Design review of a minibinder against the penicillinase repressor

A helical phenylalanine, surrounded by other aromatic and aliphatic side chains, marks this site on the penicillinase repressor from Gammaproteobacteria. The starting binder is a 66-residue miniprotein with three helices.

Target sequence: MKPNTTELEILKLLWQQEPRTAKEIHDAIAERFNWSYSSTRKTLERMGDKGLLSIGEQGNKKSYTAKVDKVPTLAAYAQEFAKNVLELDGPLPVAMFADSRLIESQELEELEHLLESLSEQDKRGQ

Starting binder sequence: SLRRRMARRFFRLMRRAKAAKDPERKARLLARAFPVAFEVWLLYGDEADEEDLRMYADLRDELRKQ

Predicted starting complex, target first:
């Protein structure tokens, strides 16, 4: 479920403004990744299969909306990283994100709440 | 590249953390290094190179000493 570089960039575009068509996503990404349009469409399809995107219609074209919310998604990945890669026990303090380029300052309170909730869920699940 | 810049920032923070004599300063520096390693893992984890793996191990080892 961890996004690769391009999947994360696509989600960041959608969290800022959605829905977007495949062409709109491709145009924003192609400048950075030197991708073909076919690669972008295949990636969007795989993201839909993974549950990261919802696919709708805008006229006769497909449109894409992030199915997952930014702060909950990043909190879950941060806990996975802390637990499985760094082998940490216990809740992640939100202070660890104060210098993050992924989390804006206004998102820190929501992140703190979610990290506490994930830590309690983790205790019960283990 | 962005990957190299993040790695340089991470190891700079870790050098400072390892050198810090004050436990609170060490903890703050490690907390600043954490999100850098996390972002590298998010963006490049499927294609982690030796530098990335060293980054994760270095952080894990230092945090475990706490």
């Amino acid at each position: 479920m961890k996004p690769n570089t391009t999947e994360l960039e696509i989600l960041k575009l959608l969290w800022q403004q959605e829905p977007r068509t495949a062409k709109e996503i491709h145009d924003a990404i192609a400048e950075r990744f030197n991708w073909s349009y076919s690669s972008t469409r295949k990636t969007l399809e795989r993201m839909g299969d993974k549950g990261l995107l919802s696919i709708g219609e805008q006229g006769n074209k497909k449109s894409y909306t992030a199915k997952v919310d930014k702060v909950p998604t990043l909190a879950a990945y941060a806990q996975e990283f802390a637990k499985n890669v760094l082998e940490l026990d216990g809740p992640l303090p939100v202070a660890m994100f104060a210098d993050s380029r992924l989390i804006e300052s206004q998102e820190l309170e929501e992140l703190e709440h979610l990290l506490e909730s994930l830590s309690e869920q983790d205790k019960r699940g283990q | 590249s962005l990957r190299r810049r993040m790695a340089r920032r991470f190891f700079r923070l870790m050098r400072r953390a390892k050198a810090a004599k004050d436990p609170e300063r060490k903890a703050r520096l490690l907390a600043r290094a954490f999100p850098v390693a996390f972002e590298v893992w998010l963006l490049y984890g499927d294609e982690a190179d030796e530098e990335d793996l060293r980054m994760y191990a270095d952080l894990r080892d230092e945090l475990r000493k706490q």

That phenylalanine is target F81. The binder meets it with F34, A37, F38 and W41 from helix 2 and Y56 from helix 3. Helix 2 also reaches the target's D99 to L102 loop and its N-terminal region. All structures and effects described here come from computation, and none has been measured in an experiment. Each trial makes substitutions in the current lead, the best binder up to that point.

Trial 1. F38I+D46Q changes a helix 2 ring that touches target Y77, A78, F81, F97 and L102, and a loop aspartate paired with target K2. Predicted binding is about the same, and the starting design remains the current lead. The binder shifts: I38 meets target F81, L92, M96 and F97, while Q46 only grazes target T5. The rearrangement may compensate for the missing ring.

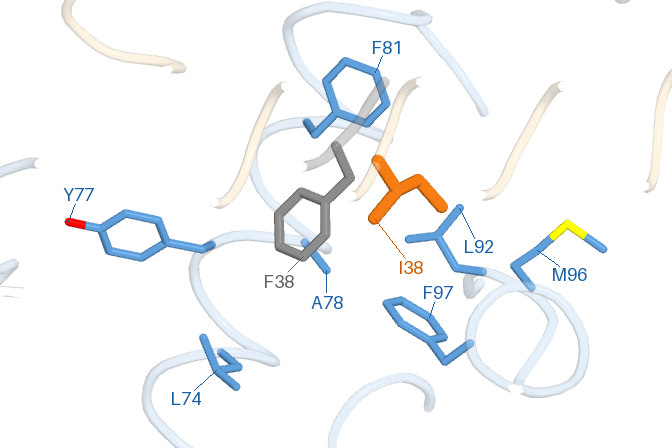
F38I is shown with the old side chain in gray, the new one in orange and target residues, including Y77, F81, M96 and F97, in blue. Throughout, dashed lines are the polar contacts of just the one model drawn; the description keeps to bonds found in a majority of the models.

Trial 2. P35T+V36T places threonines in helix 2, where P35 rests against target S100 and V36 has no lasting partner. The pair has little effect on predicted binding and is not kept. T35 retains S100 and adds target F97, while the binder loses its contacts with target K2, possibly an even exchange.

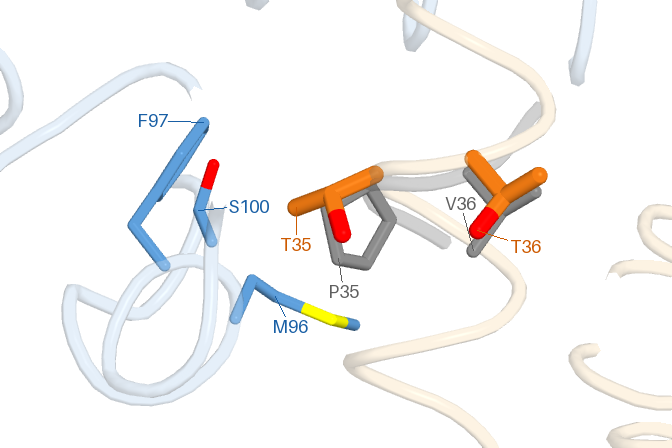
P35T+V36T is shown with target M96, F97 and S100.

Trial 3. E39L removes the charge from a helix 2 residue lying against target L102. The substitution is predicted to diminish binding and is dropped. L39 still touches L102, but binder L43 loses a backbone hydrogen bond to target T5, and binder D46 its salt bridge to target K2. A polar side chain may suit the edge of the target loop better than leucine does.

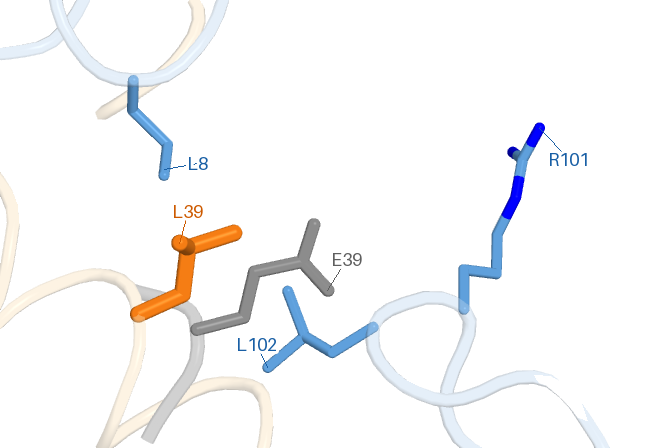
E39L appears beside target L8, R101 and L102.

Trial 4. E39L+L63E repeats that change beside target L102 and puts an acid in helix 3, where L63 touches target L88. Together they are predicted to diminish binding greatly, and the current lead stands. The binder cannot be placed reliably, so its new contacts are unknown. Comparison with trial 3 suggests that L63E adds to the damage, perhaps by bringing charge to a nonpolar contact.

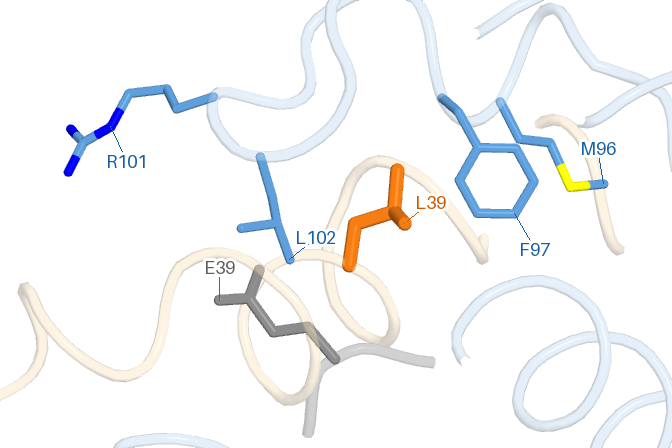
The E39L substitution is shown with target M96, F97, R101 and L102.

Trial 5. A31V enlarges a helix 2 alanine that sits against target M96. Modelled binding hardly moves, so alanine stays. Valine reaches target A95 as well as M96, which suggests that there is spare room here but little reward for filling it.

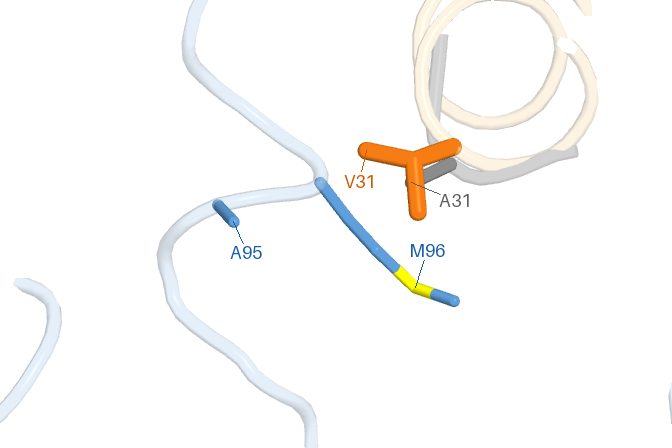
A31V is drawn next to target A95 and M96.

Trial 6. P35I+V36T replaces the proline beside target S100 and the neighbouring valine, which makes no steady contact. The prediction is essentially unchanged, and neither substitution is retained. I35 spreads across target M96, F97 and S100, while T36 finds no partner. As in trial 2, extra nonpolar contact from position 35 seems to add little.

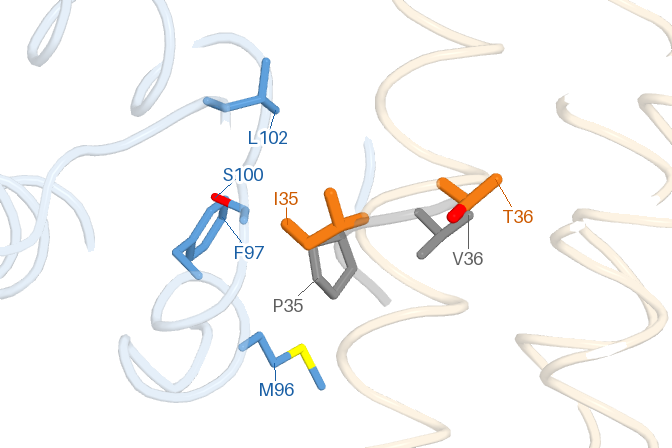
P35I+V36T appears with target M96, F97, S100 and L102.

Trial 7. F38Y adds a hydroxyl to the ring lodged among target Y77, A78, F81, F97 and L102. Binding is predicted to stay level, and F38 remains. The tyrosine keeps these neighbours except L102 and hydrogen bonds to the backbone of target L74. Binder E39 gains hydrogen bonds to the target loop, while binder D46 loses its salt bridge. The cost of stripping water from polar groups may offset the new bonds.

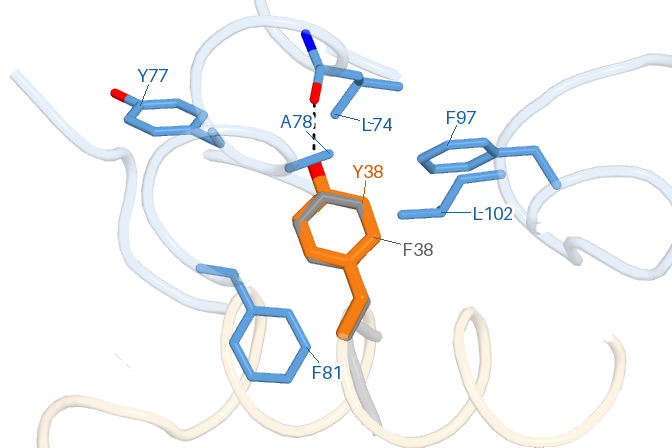
F38Y is shown among target L74, Y77, A78, F81, F97 and L102.

Trial 8. R32N shortens and neutralizes a binder helix 2 residue that only brushes target D99. No appreciable change in binding is predicted, and the arginine is kept. Asparagine is just as marginal a partner for D99, so this position probably contributes little in the current lead.

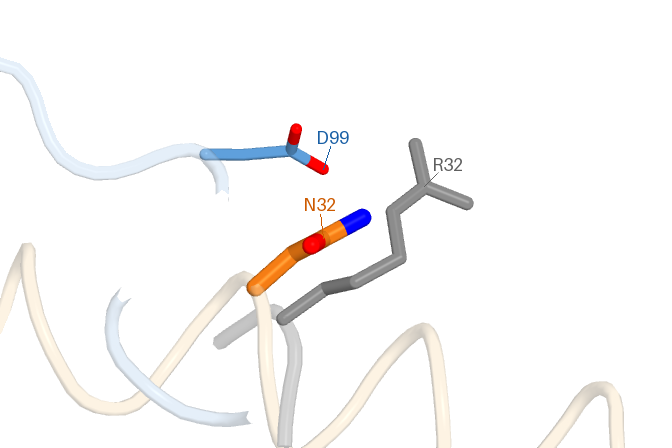
Binder substitution R32N is drawn with target D99.

Trial 9. P35D puts a short acid in place of the proline resting on target S100. It is predicted to boost binding, and this design becomes the current lead. D35 hydrogen bonds to S100 and to the backbone of target R101. Since the threonine and isoleucine variants also remove proline without benefit, the gain probably comes from a carboxylate accepting hydrogen bonds from the loop.

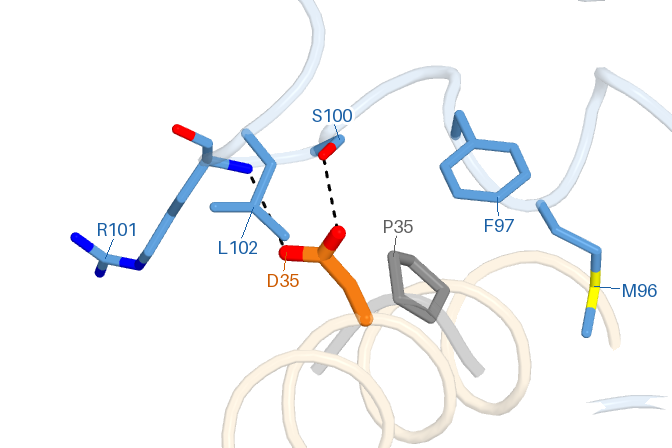
P35D is shown with target M96, F97, S100, R101 and L102.

Trial 10. F38W enlarges the ring that contacts target Y77, A78, F81, F97 and L102. Computed binding is comparable to that of the current lead, which keeps F38. Tryptophan trades Y77 for target L74, and binder D35 and E39 form salt bridges with target R101. The pocket appears to accommodate different hydrophobic shapes without favoring the largest.

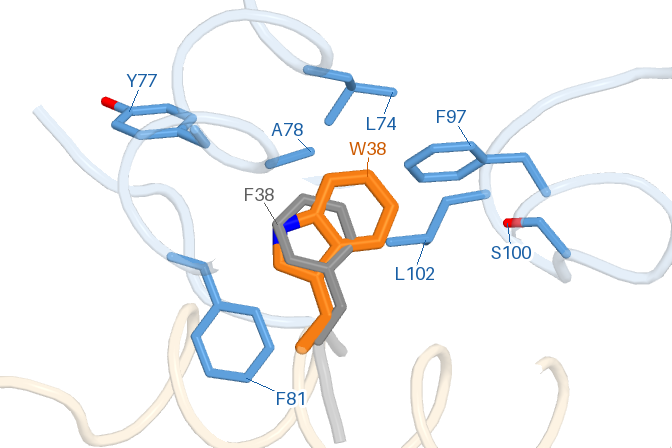
F38W appears among target L74, Y77, A78, F81, F97 and L102.

Trial 11. D46E lengthens the binder's loop acid, which in the current lead makes only faint contact with target K2. The substitution is neutral for predicted binding and is set aside. E46 has no persistent partner, and giving up so slight a contact presumably costs little.

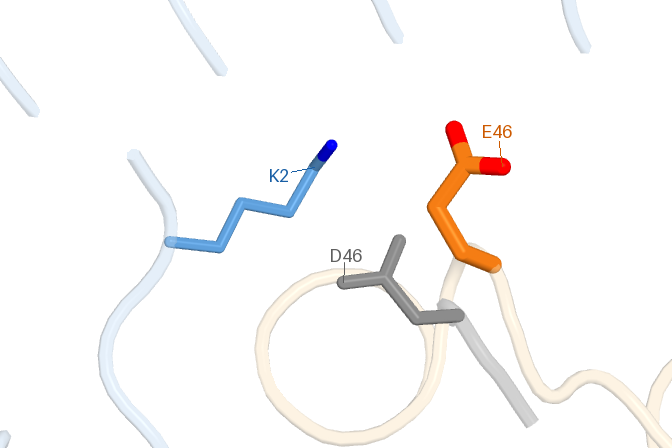
D46E is drawn with target K2.

Trial 12. W41Y+Y56W exchanges aromatic types between helices 2 and 3. W41 touches target K2, Y77, E80, F81 and V85, and Y56 also lies against F81 and V85. The pair is predicted to boost binding, and both enter the current lead. Y41 hydrogen bonds to E80, and both new rings cover F81 and V85. Binder D35 and E39 gain salt bridges to target R101, though these bring no net benefit in trial 10. The new hydrogen bond or a better fit of the rings may be responsible, but neither substitution is tested alone.

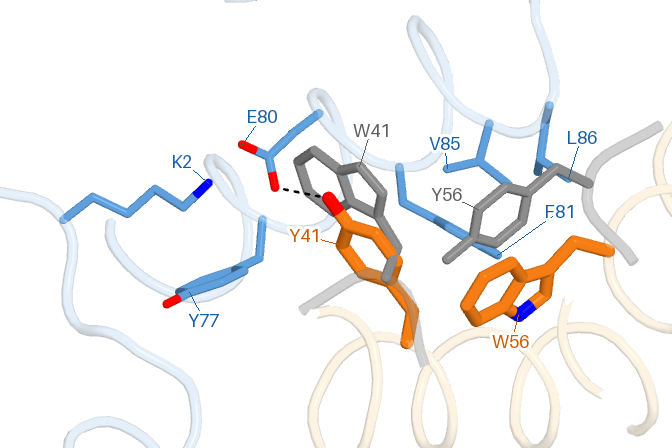
W41Y+Y56W is shown with target K2, Y77, E80, F81, V85 and L86.

Trial 13. L42R introduces a positive charge where helix 2 leans on target L8 and Y77. This is predicted to diminish binding, so leucine stays. R42 keeps those contacts and reaches target L102, but comes close to target K12, and binder D35 loses its hydrogen bonds to the loop. Charge repulsion and the disturbance at D35 are both plausible causes.

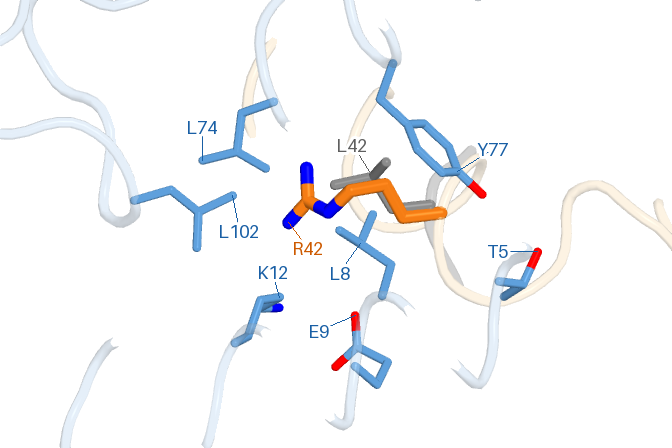
L42R appears with target L8, K12, Y77, L102 and nearby residues.

Trial 14. D35S replaces the aspartate that hydrogen bonds to target S100 and the R101 backbone and pairs with the R101 side chain. Serine is predicted to diminish binding and is not adopted. It still touches S100 and finds a hydrogen bond to the backbone of target M96, but that apparently cannot replace the carboxylate's hold on the loop.

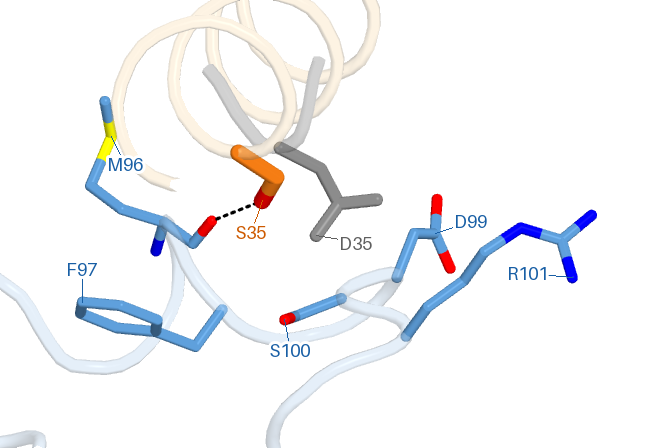
D35S is drawn with target M96, F97, D99, S100 and R101.

Trial 15. D35Y puts a large aromatic residue in place of the same partner of target S100 and R101. It is predicted to diminish binding sharply, and D35 is retained. Tyrosine lies against target F97 and S100 and hydrogen bonds to the latter, but no longer engages R101. Binder F38 also loses target L102, and binder L43 moves from target E9 to T5. Bulk may therefore compound the loss of charge by unsettling helix 2.

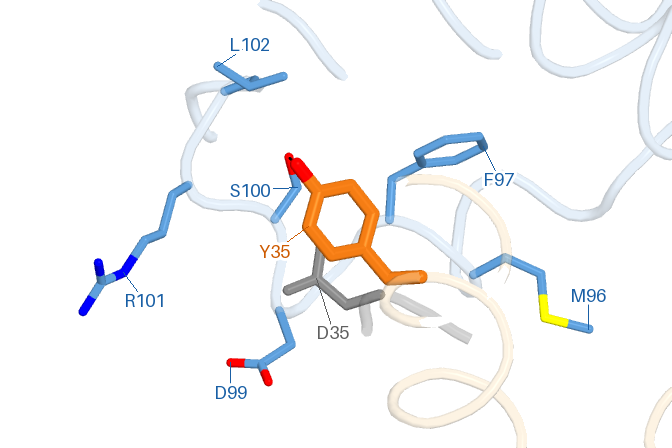
D35Y is shown with target F97, S100, R101, L102 and their neighbours.

Trial 16. L43R places a positive charge late in helix 2, where leucine touches target E9. The change is predicted to boost binding and joins the current lead. R43 forms a salt bridge with E9 and lies against target R32. The pairing seems to outweigh the nearby positive charges of target K12 and R32, whereas the arginine in trial 13 approaches K12 without an acidic partner.

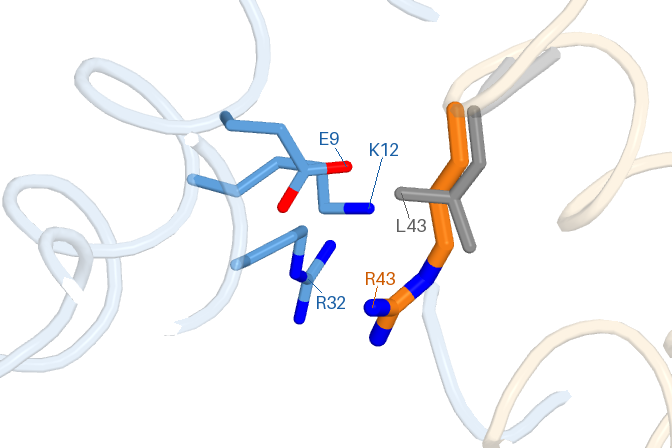
L43R appears beside target E9, K12 and R32.

Trial 17. L42D puts an acid at the leucine contacting target L8 and Y77. Aspartate is predicted to diminish binding severely and is discarded. No dependable arrangement of the complex emerges, so contacts cannot explain the result. With both charges faring poorly at position 42, a need for nonpolar contact is the simplest inference.

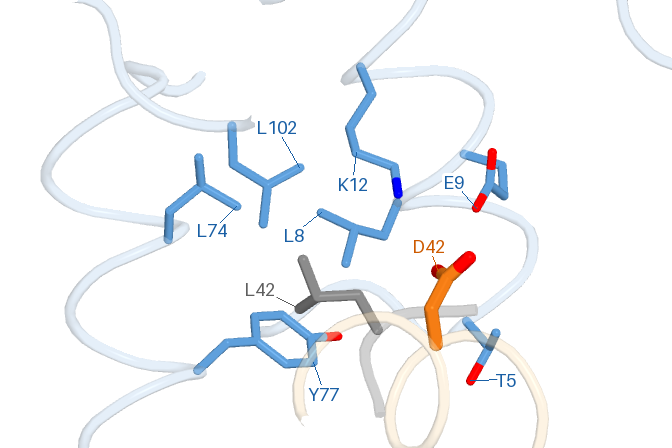
L42D is drawn with target L8, E9, K12, Y77 and surrounding residues.

Trial 18. D35E+D46L lengthens the acid engaging target S100 and R101 and replaces the loop aspartate, which now hydrogen bonds to the side chain and backbone of target T5. The combination is predicted to diminish binding, leaving the current lead in place. E35 still hydrogen bonds to the target loop, but neither it nor binder E39 keeps a salt bridge with R101. L46 makes no stable contact. Either the longer acid or the lost bonds to T5 could account for the decline.

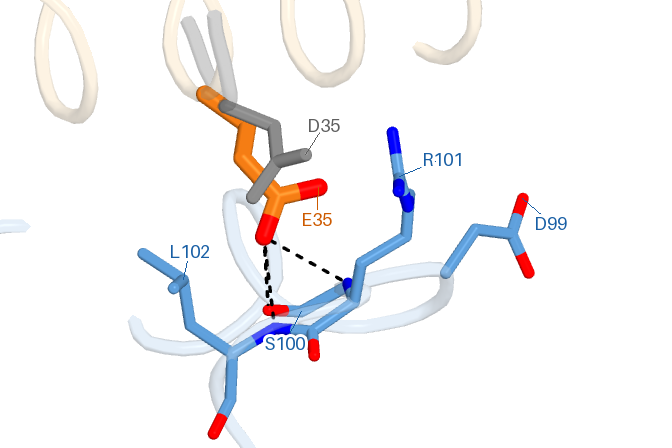
The D35E substitution is shown with target D99, S100, R101 and L102.

The best design overall comes from trial 16 and carries P35D+W41Y+L43R+Y56W. Together these substitutions are predicted to boost binding greatly over the start, and the interface is modelled with confidence.

Final binder sequence: SLRRRMARRFFRLMRRAKAAKDPERKARLLARAFDVAFEVYLRYGDEADEEDLRMWADLRDELRKQ

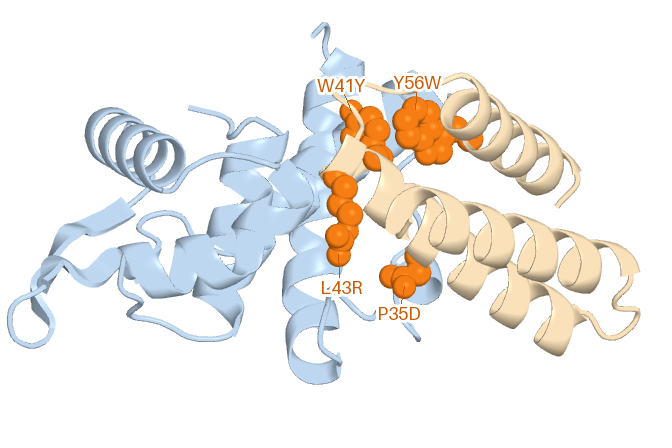
The whole final complex is shown with the target in pale blue, the binder in pale orange and the side chains that differ from the start as orange spheres.

The predictions favor a hydrophobic center with well-matched polar residues around it. Binder F34 and F38 cover target F81 and F97, and larger rings at position 38 are tolerated without benefit. Binder Y41 and W56, favored as a pair, cover target F81 and V85, with the tyrosine hydrogen bonding to target E80. Position 42 does best with leucine against target L8 and Y77.

At the rim, the predictions favor aspartate at binder position 35 for target S100 and R101, and arginine at position 43 for target E9. Binder E39, which also pairs with R101, is worth keeping. In the final model, binder D46 hydrogen bonds to target T5, and binder R60 and R64 pair with target E87, though no trial isolates the value of these contacts.

The changes to avoid are a charge at position 42, leucine at 39, serine or especially tyrosine in place of D35, the D35E+D46L combination, and probably an acid at 63. Extra nonpolar bulk at positions 31 and 35 brings no predicted gain, and a charged side chain appears to help where the target offers it a specific partner.